# A minibinder for a Thermotogaceae C_GCAxxG_C_C family protein

A proline just beyond the target's last helix was the landmark of this site, with a glutamate, a leucine and a tyrosine of the starting binder gathered around its ring. The target was a C_GCAxxG_C_C family protein from a Thermotogaceae bacterium, and the binder a helical miniprotein of 67 residues. All structures and outcomes described here were predicted by a structural model, and none was verified by experiment.

Target sequence: MQITVVNRALSLFSEGYSCSQSVALAFLENSLPPSVVAALSASFGGGMGRSGQTCGAISGAVMVIGYYYGQRVPFEAEKKERAYGLVQQWVKAFNAEFGHTTCNGLIGVDVADEAQRARAREQGLFDARCPRFVQRAAELTHQLLIKHPIAYPR

Starting binder: GEDAELEALLNSAEMREDFPEARELVLRSKDPDAQRRFLRLTRKAIDGESTSEDLAGYIRDARILAQ

In silico complex, binder last:
Amino acid sequence: MQITVVNRALSLFSEGYSCSQSVALAFLENSLPPSVVAALSASFGGGMGRSGQTCGAISGAVMVIGYYYGQRVPFEAEKKERAYGLVQQWVKAFNAEFGHTTCNGLIGVDVADEAQRARAREQGLFDARCPRFVQRAAELTHQLLIKHPIAYPR
Amino acid sequence: GEDAELEALLNSAEMREDFPEARELVLRSKDPDAQRRFLRLTRKAIDGESTSEDLAGYIRDARILAQ
């Protein structure tokens, strides 16, 4: 059965992949070995390993942008500046919609505090909110890719 | 027919205003088969219907058109 790339990210998340793995795999699994993508994206969940920092769905999207547009060897200044500009636009759009870019901000607790995290989980805050972040991150990433097809690197 | 629909897409306000890079790749090309494949994939993408395989095809055909 064929599903949209956005729904692929959501399906991966529902299977137990982290938010970062879900976004990165959905967009990179046909371009790179999926095991490598999953390994590299594995520790960004909970805002960088439950430190409450940058949302894993954002980190996954930034990996995708880096793969398609970023500098791959030193001193490719135009690719670096383009990729950074695209990341800035992407993050601005996400932040405009949700008001936060960190896991702590998006969930409303200190995710690094085990008791607060356990309570948020019991209250269903992750289940209620994180799929939306994954969905929107995948949508923003898809739109960015289809709007910027010139100079896709190999 | 399909060719007329793809031409209408290429000349649409949406392509000119929101997808100018994709439009440029089509207009630059001399390969009608690549233009058609890419425009079909562009239509699916704009409509929110791209599978992961469709997106991979979009990227592949964009690279072909850029050559």

Each design was made from the best binder so far, called the reference, and compared with it. All mutations were in the binder.

1. L25Y changed a helix 3 leucine lying against target P149 and I150, and A45M a helix 4 alanine touching target I146. Predicted binding was much weaker. Both new residues kept a partner, but Y25 and the binder's E21 lost I150. The larger side chains may have crowded this edge of the site.

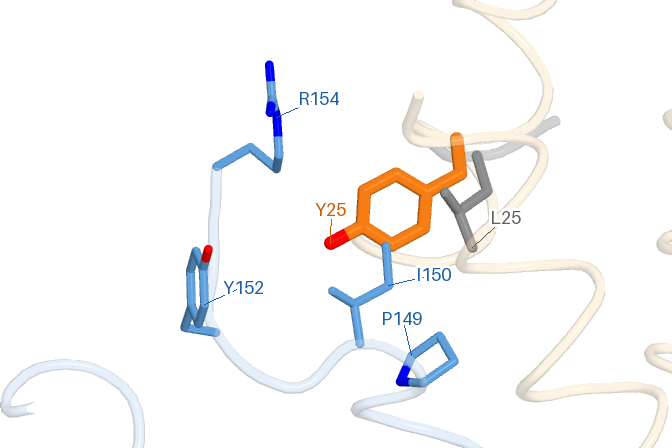
L25Y near target P149 and I150, with the old side chain gray, the new one orange and target residues blue. These views use one predicted model apiece and draw its polar contacts as dashes; the description keeps to bonds found in a majority of the models.

2. L55F and I59G in helix 5 were combined with terminal Q67H. L55 had touched target F27 and H142, I59 had met Y68 and Y152, and Q67 had grazed R154. The set was predicted to be highly damaging. F55 reached more target residues, including V5, L145 and I146, but G59 and H67 held none steadily. Glycine probably both stripped away nonpolar contact and loosened the helix.

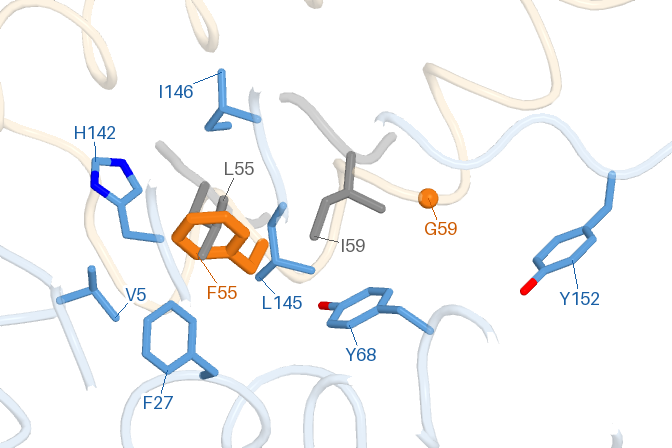
L55F and I59G with target F27, Y68, H142 and Y152.

3. L55I altered the same leucine, while R63W replaced a helix 5 arginine that lay against target Y152 and R154 and hydrogen-bonded to the P153 backbone. Predicted binding was stronger, and this design became the reference. I55 settled among target V5, F27 and L145, and W63 rested on P153. A branched aliphatic group suits a nonpolar patch, and aromatic rings pair well with proline, so either mutation could have helped.

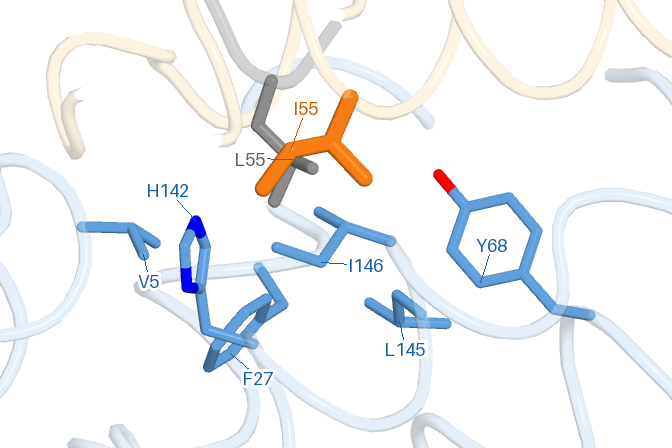
L55I among target V5, F27 and L145.

4. S52Y and E53T changed neighbours in helix 5. The serine had touched target F27 and hydrogen-bonded to N30, which the glutamate also contacted. The design was far inferior by the score, and the model could not place it reliably. Tyrosine may have been too large for the serine's niche.

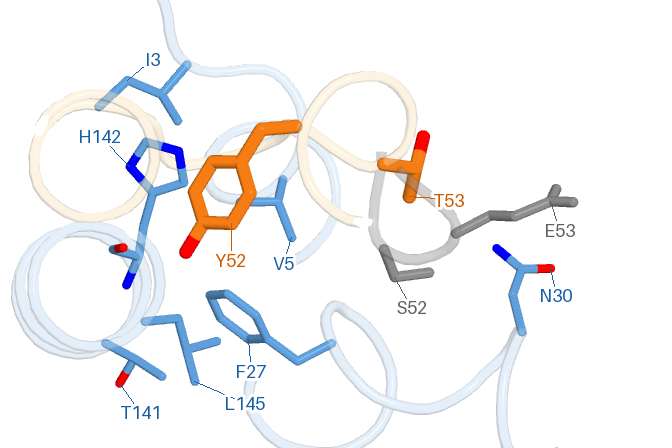
S52Y and E53T, laid onto the reference pose beside target F27 and N30.

5. F19V shortened a loop residue resting on target I146 and K147, and I55R replaced the isoleucine facing V5, F27 and L145. The pair was predicted to be severely deleterious, with no dependable binding geometry. Placing a charge in that nonpolar patch was a likely cause.

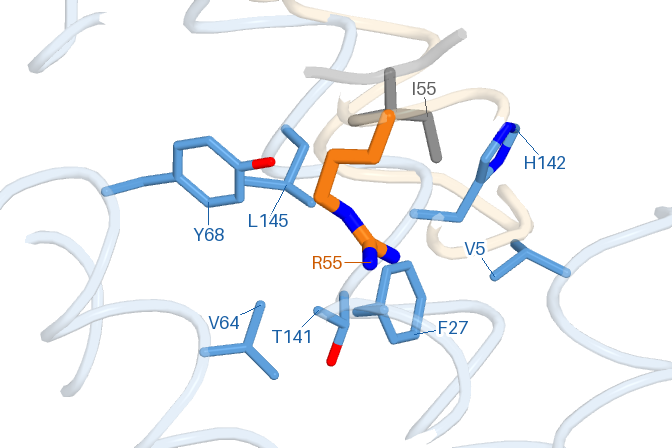
I55R on the reference pose, with target V5, F27 and L145.

6. G48T replaced a loop glycine whose backbone hydrogen-bonded to target T4, and E53V the glutamate beside target N30. Predicted binding was far weaker, and the binder's position became uncertain. Glycine may have allowed a close backbone approach that threonine could not, though valine also sits poorly in helices.

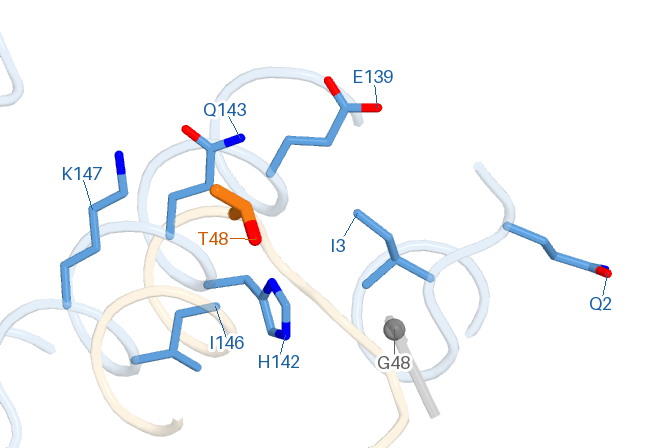
G48T on the reference pose, near target Q2, I3 and H142.

7. F19L changed the loop contact with target I146 and K147, and S52D the serine at target F27 and N30. Together they were predicted to be beneficial, and both were carried forward. L19 kept the same partners. D52 added a hydrogen bond to the N30 backbone, which perhaps outweighed the like charge of nearby target E29.

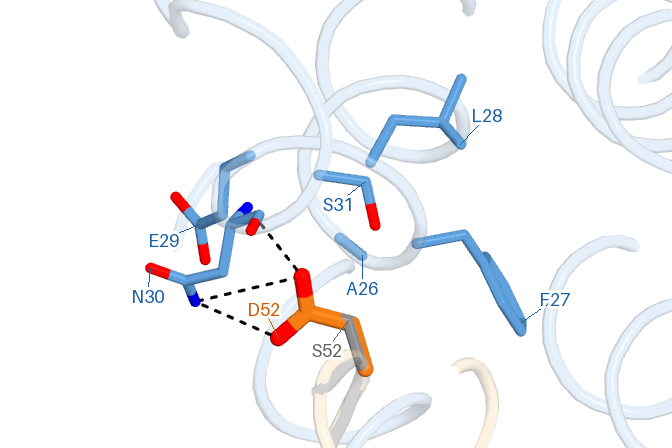
S52D beside target F27, E29 and N30.

8. E53R reversed the charge next to target N30, and R60F replaced a helix 5 arginine lying on target P153. By the score, this design was greatly inferior. No trustworthy complex emerged, so there were no contacts to show which mutation was responsible.

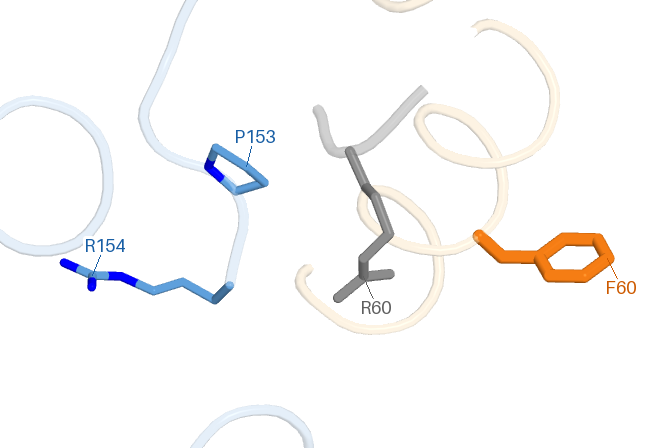
R60F on the reference pose, with target P153 and R154.

9. E21Y, L25K and R60E all faced the target's tail. E21, in helix 3, had hydrogen-bonded to H148 and touched P149, L25 had covered P149 and I150, and R60 had met P153. The combination was predicted to be very harmful and could not be placed with confidence. Losing the H148 bond while bringing lysine to a nonpolar surface may have unsettled helix 3.

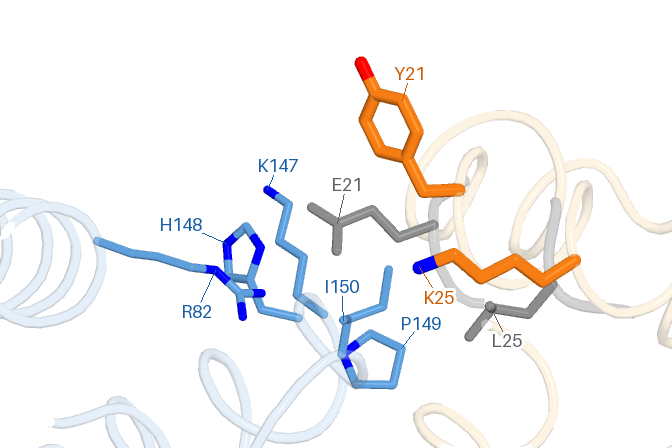
E21Y and L25K on the reference pose, along target H148, P149 and I150.

10. L19F restored phenylalanine at target I146 and K147, D52I replaced the hydrogen-bonding partner of N30, and W63L the ring on P153. Much weaker binding was predicted. F19 kept its partners, L63 moved to target Y152, and I52 touched target R8, A26, E29 and N30 without hydrogen bonds. Since F19 had served in earlier references, the other two mutations seemed likelier causes.

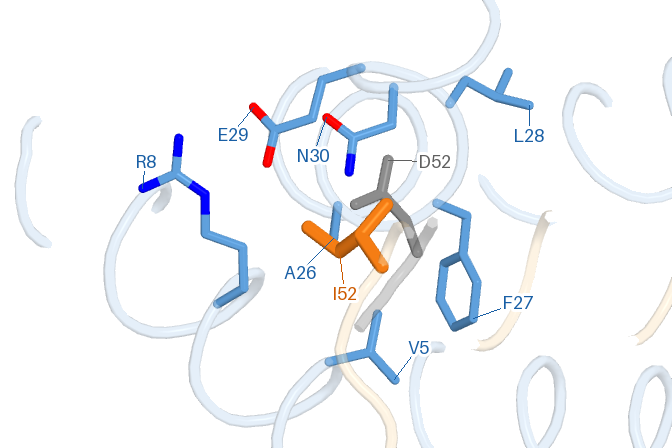
D52I among target R8, A26, E29 and N30.

11. D18P in helix 2 accompanied A56P and R60E in helix 5. D18 had only brushed target K147, A56 had skimmed S31 and Y68, and R60 had rested on P153. The set was predicted to be strongly deleterious. E60 formed a salt bridge with target R154, which P56 also touched, but the binder's G48 and D52 each lost a hydrogen bond. The prolines probably distorted their helices.

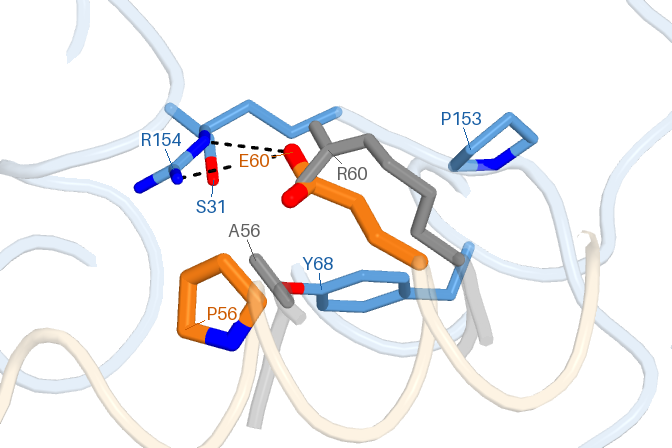
R60E and A56P with target S31, Y68, P153 and R154.

12. E21N shortened the partner of target H148, R60Y replaced the arginine on P153, and A62V enlarged a helix 5 alanine against P149. Predicted binding weakened sharply, leaving no well-defined arrangement. Asparagine may have fallen short of H148, or the added bulk may have displaced the target's tail.

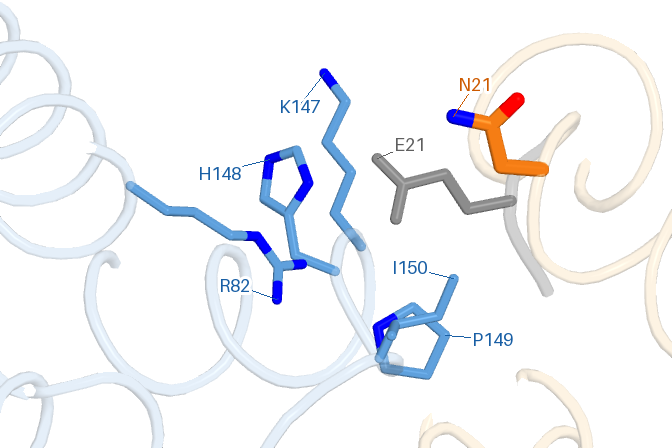
E21N on the reference pose, near target H148 and P149.

13. D18W and L19F changed neighbours near target K147, and G48L replaced the glycine bonded to target T4. The result was far inferior by the score, and its placement was unresolved. As in design 6, the loop may have needed glycine, although neither design changed it alone.

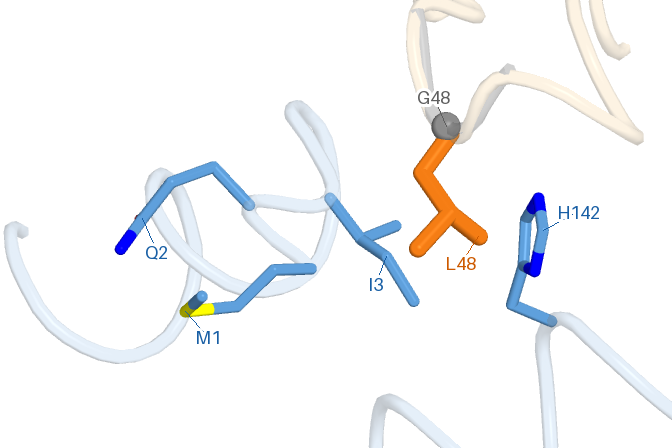
G48L on the reference pose, beside target M1, Q2, I3 and H142.

14. D52S and E53D changed the two acidic residues touching target N30, and R60E again reversed the charge at target P153. This combination was predicted to be advantageous and became the reference. S52 kept F27 and a hydrogen bond to N30, while D53 and E60 both formed salt bridges with target R154. Moving negative charge away from target E29 and toward the arginine plausibly helped. The losses in designs 9 and 11 thus probably owed more to the companions of R60E.

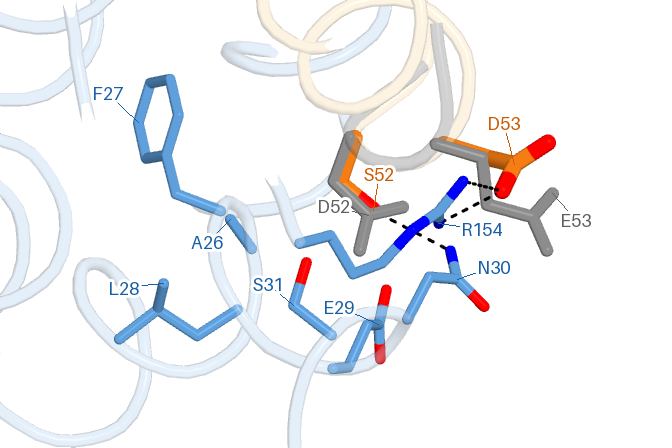
D52S and E53D with target F27, E29, N30 and R154.

15. L25P replaced the leucine on target P149 and I150, and I59V trimmed the isoleucine against Y68 and A151. The pair was predicted to be neutral, and the reference stood. V59 retained both partners, whereas P25 merely grazed I150, suggesting that the leucine's contacts were dispensable.

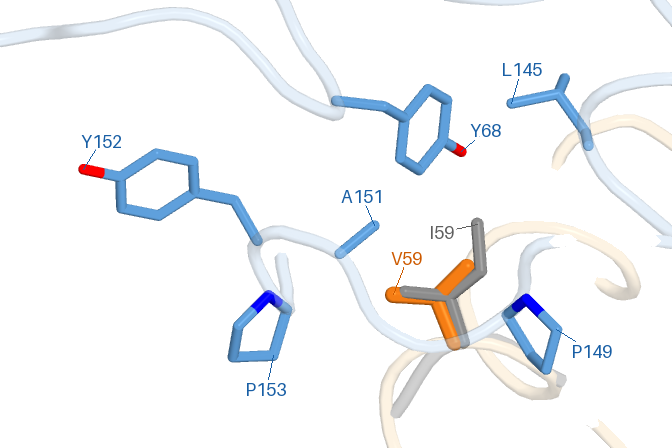
I59V near target Y68 and A151.

16. E60D shortened the glutamate at target P153 and R154, and A62I enlarged the alanine on P149. Predicted binding was much weaker. D60 kept the salt bridge and I62 still touched P149, but the binder's E21 lost target H148. Isoleucine may have pushed the tail away from helix 3, consistent with the valine in design 12.

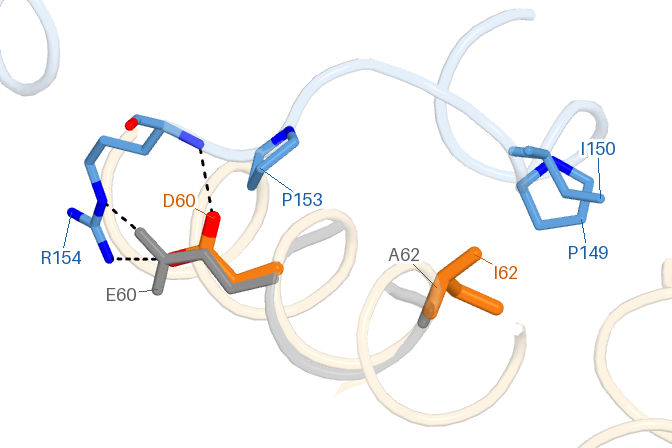
E60D and A62I with target P149, P153 and R154.

17. D18E lengthened the residue grazing target K147, S52G removed the side chain at F27 and N30, and A56R replaced an alanine touching R154. The mutations were predicted to be harmful. G52 made only glancing contacts, and R56 turned to target N30. The binder's loop exchanged its G48 bonds with target T4 for S50 bonds with V5 and H142, perhaps because helix 5 had shifted.

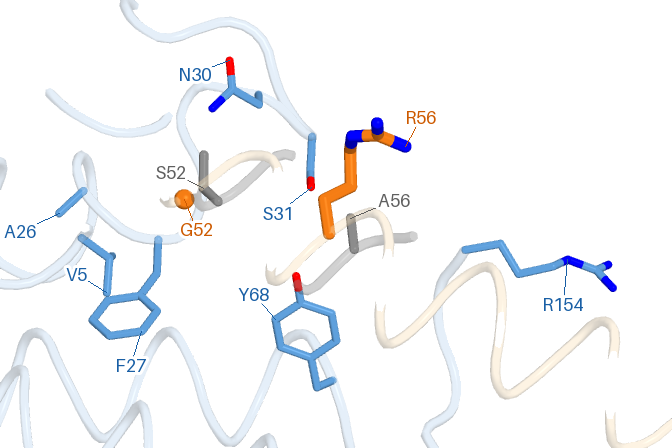
S52G and A56R with target F27, N30 and R154.

18. S50L changed a loop serine lightly touching target T4 and V5, and E60H replaced the glutamate paired with R154. This design was inferior by the score. L50 lay against target H142 and made a backbone bond to V5, but the binder's G48 lost its bonds to T4, and H60 found no lasting partner. The new contacts apparently did not repay those bonds and the missing salt bridge.

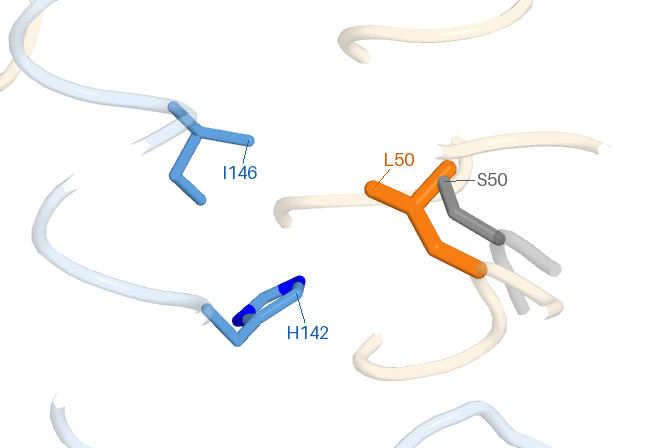
S50L near target H142 and I146.

Design 14 was the best overall, with predicted binding far stronger than at the start and a confidently modelled interface. It carried F19L, E53D, L55I, R60E and R63W, position 52 having returned to serine.

Final binder: GEDAELEALLNSAEMREDLPEARELVLRSKDPDAQRRFLRLTRKAIDGESTSDDIAGYIEDAWILAQ

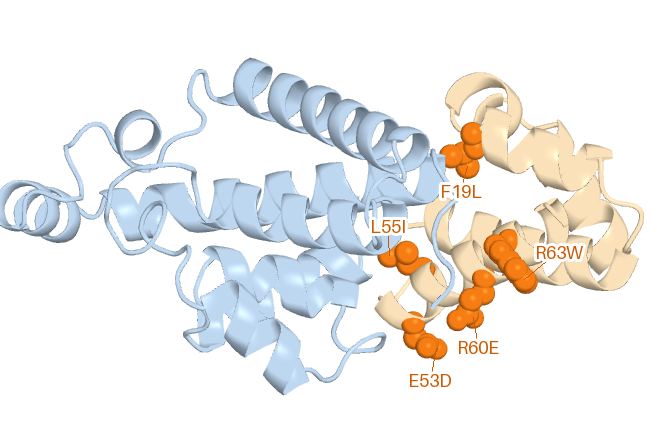
The final complex, with the target pale blue, the binder pale orange and side chains differing from the start as orange spheres.

Because mutations always came in groups, the preferences of single positions remained inferences. The predictions favored an interface carried mainly by binder helix 5, with aliphatic residues at 55 for target V5, F27 and L145, and at 59 for Y68 and A151. They favored a small hydrogen-bonding residue at 52 for target N30, acids at 53 and 60 for R154, and tryptophan at 63 for P153. Binder Y58, never varied, lay across target I146 and P149. Outside that helix, they favored leucine at 19 against target I146, glutamate at 21 for H148, and glycine at 48 for backbone pairing with T4. Designs were predicted to bind more weakly when they put bulk at 48 or 62, a large or nonpolar residue at 52, charge at 55, glycine at 52 or 59, or prolines at 18 and 56.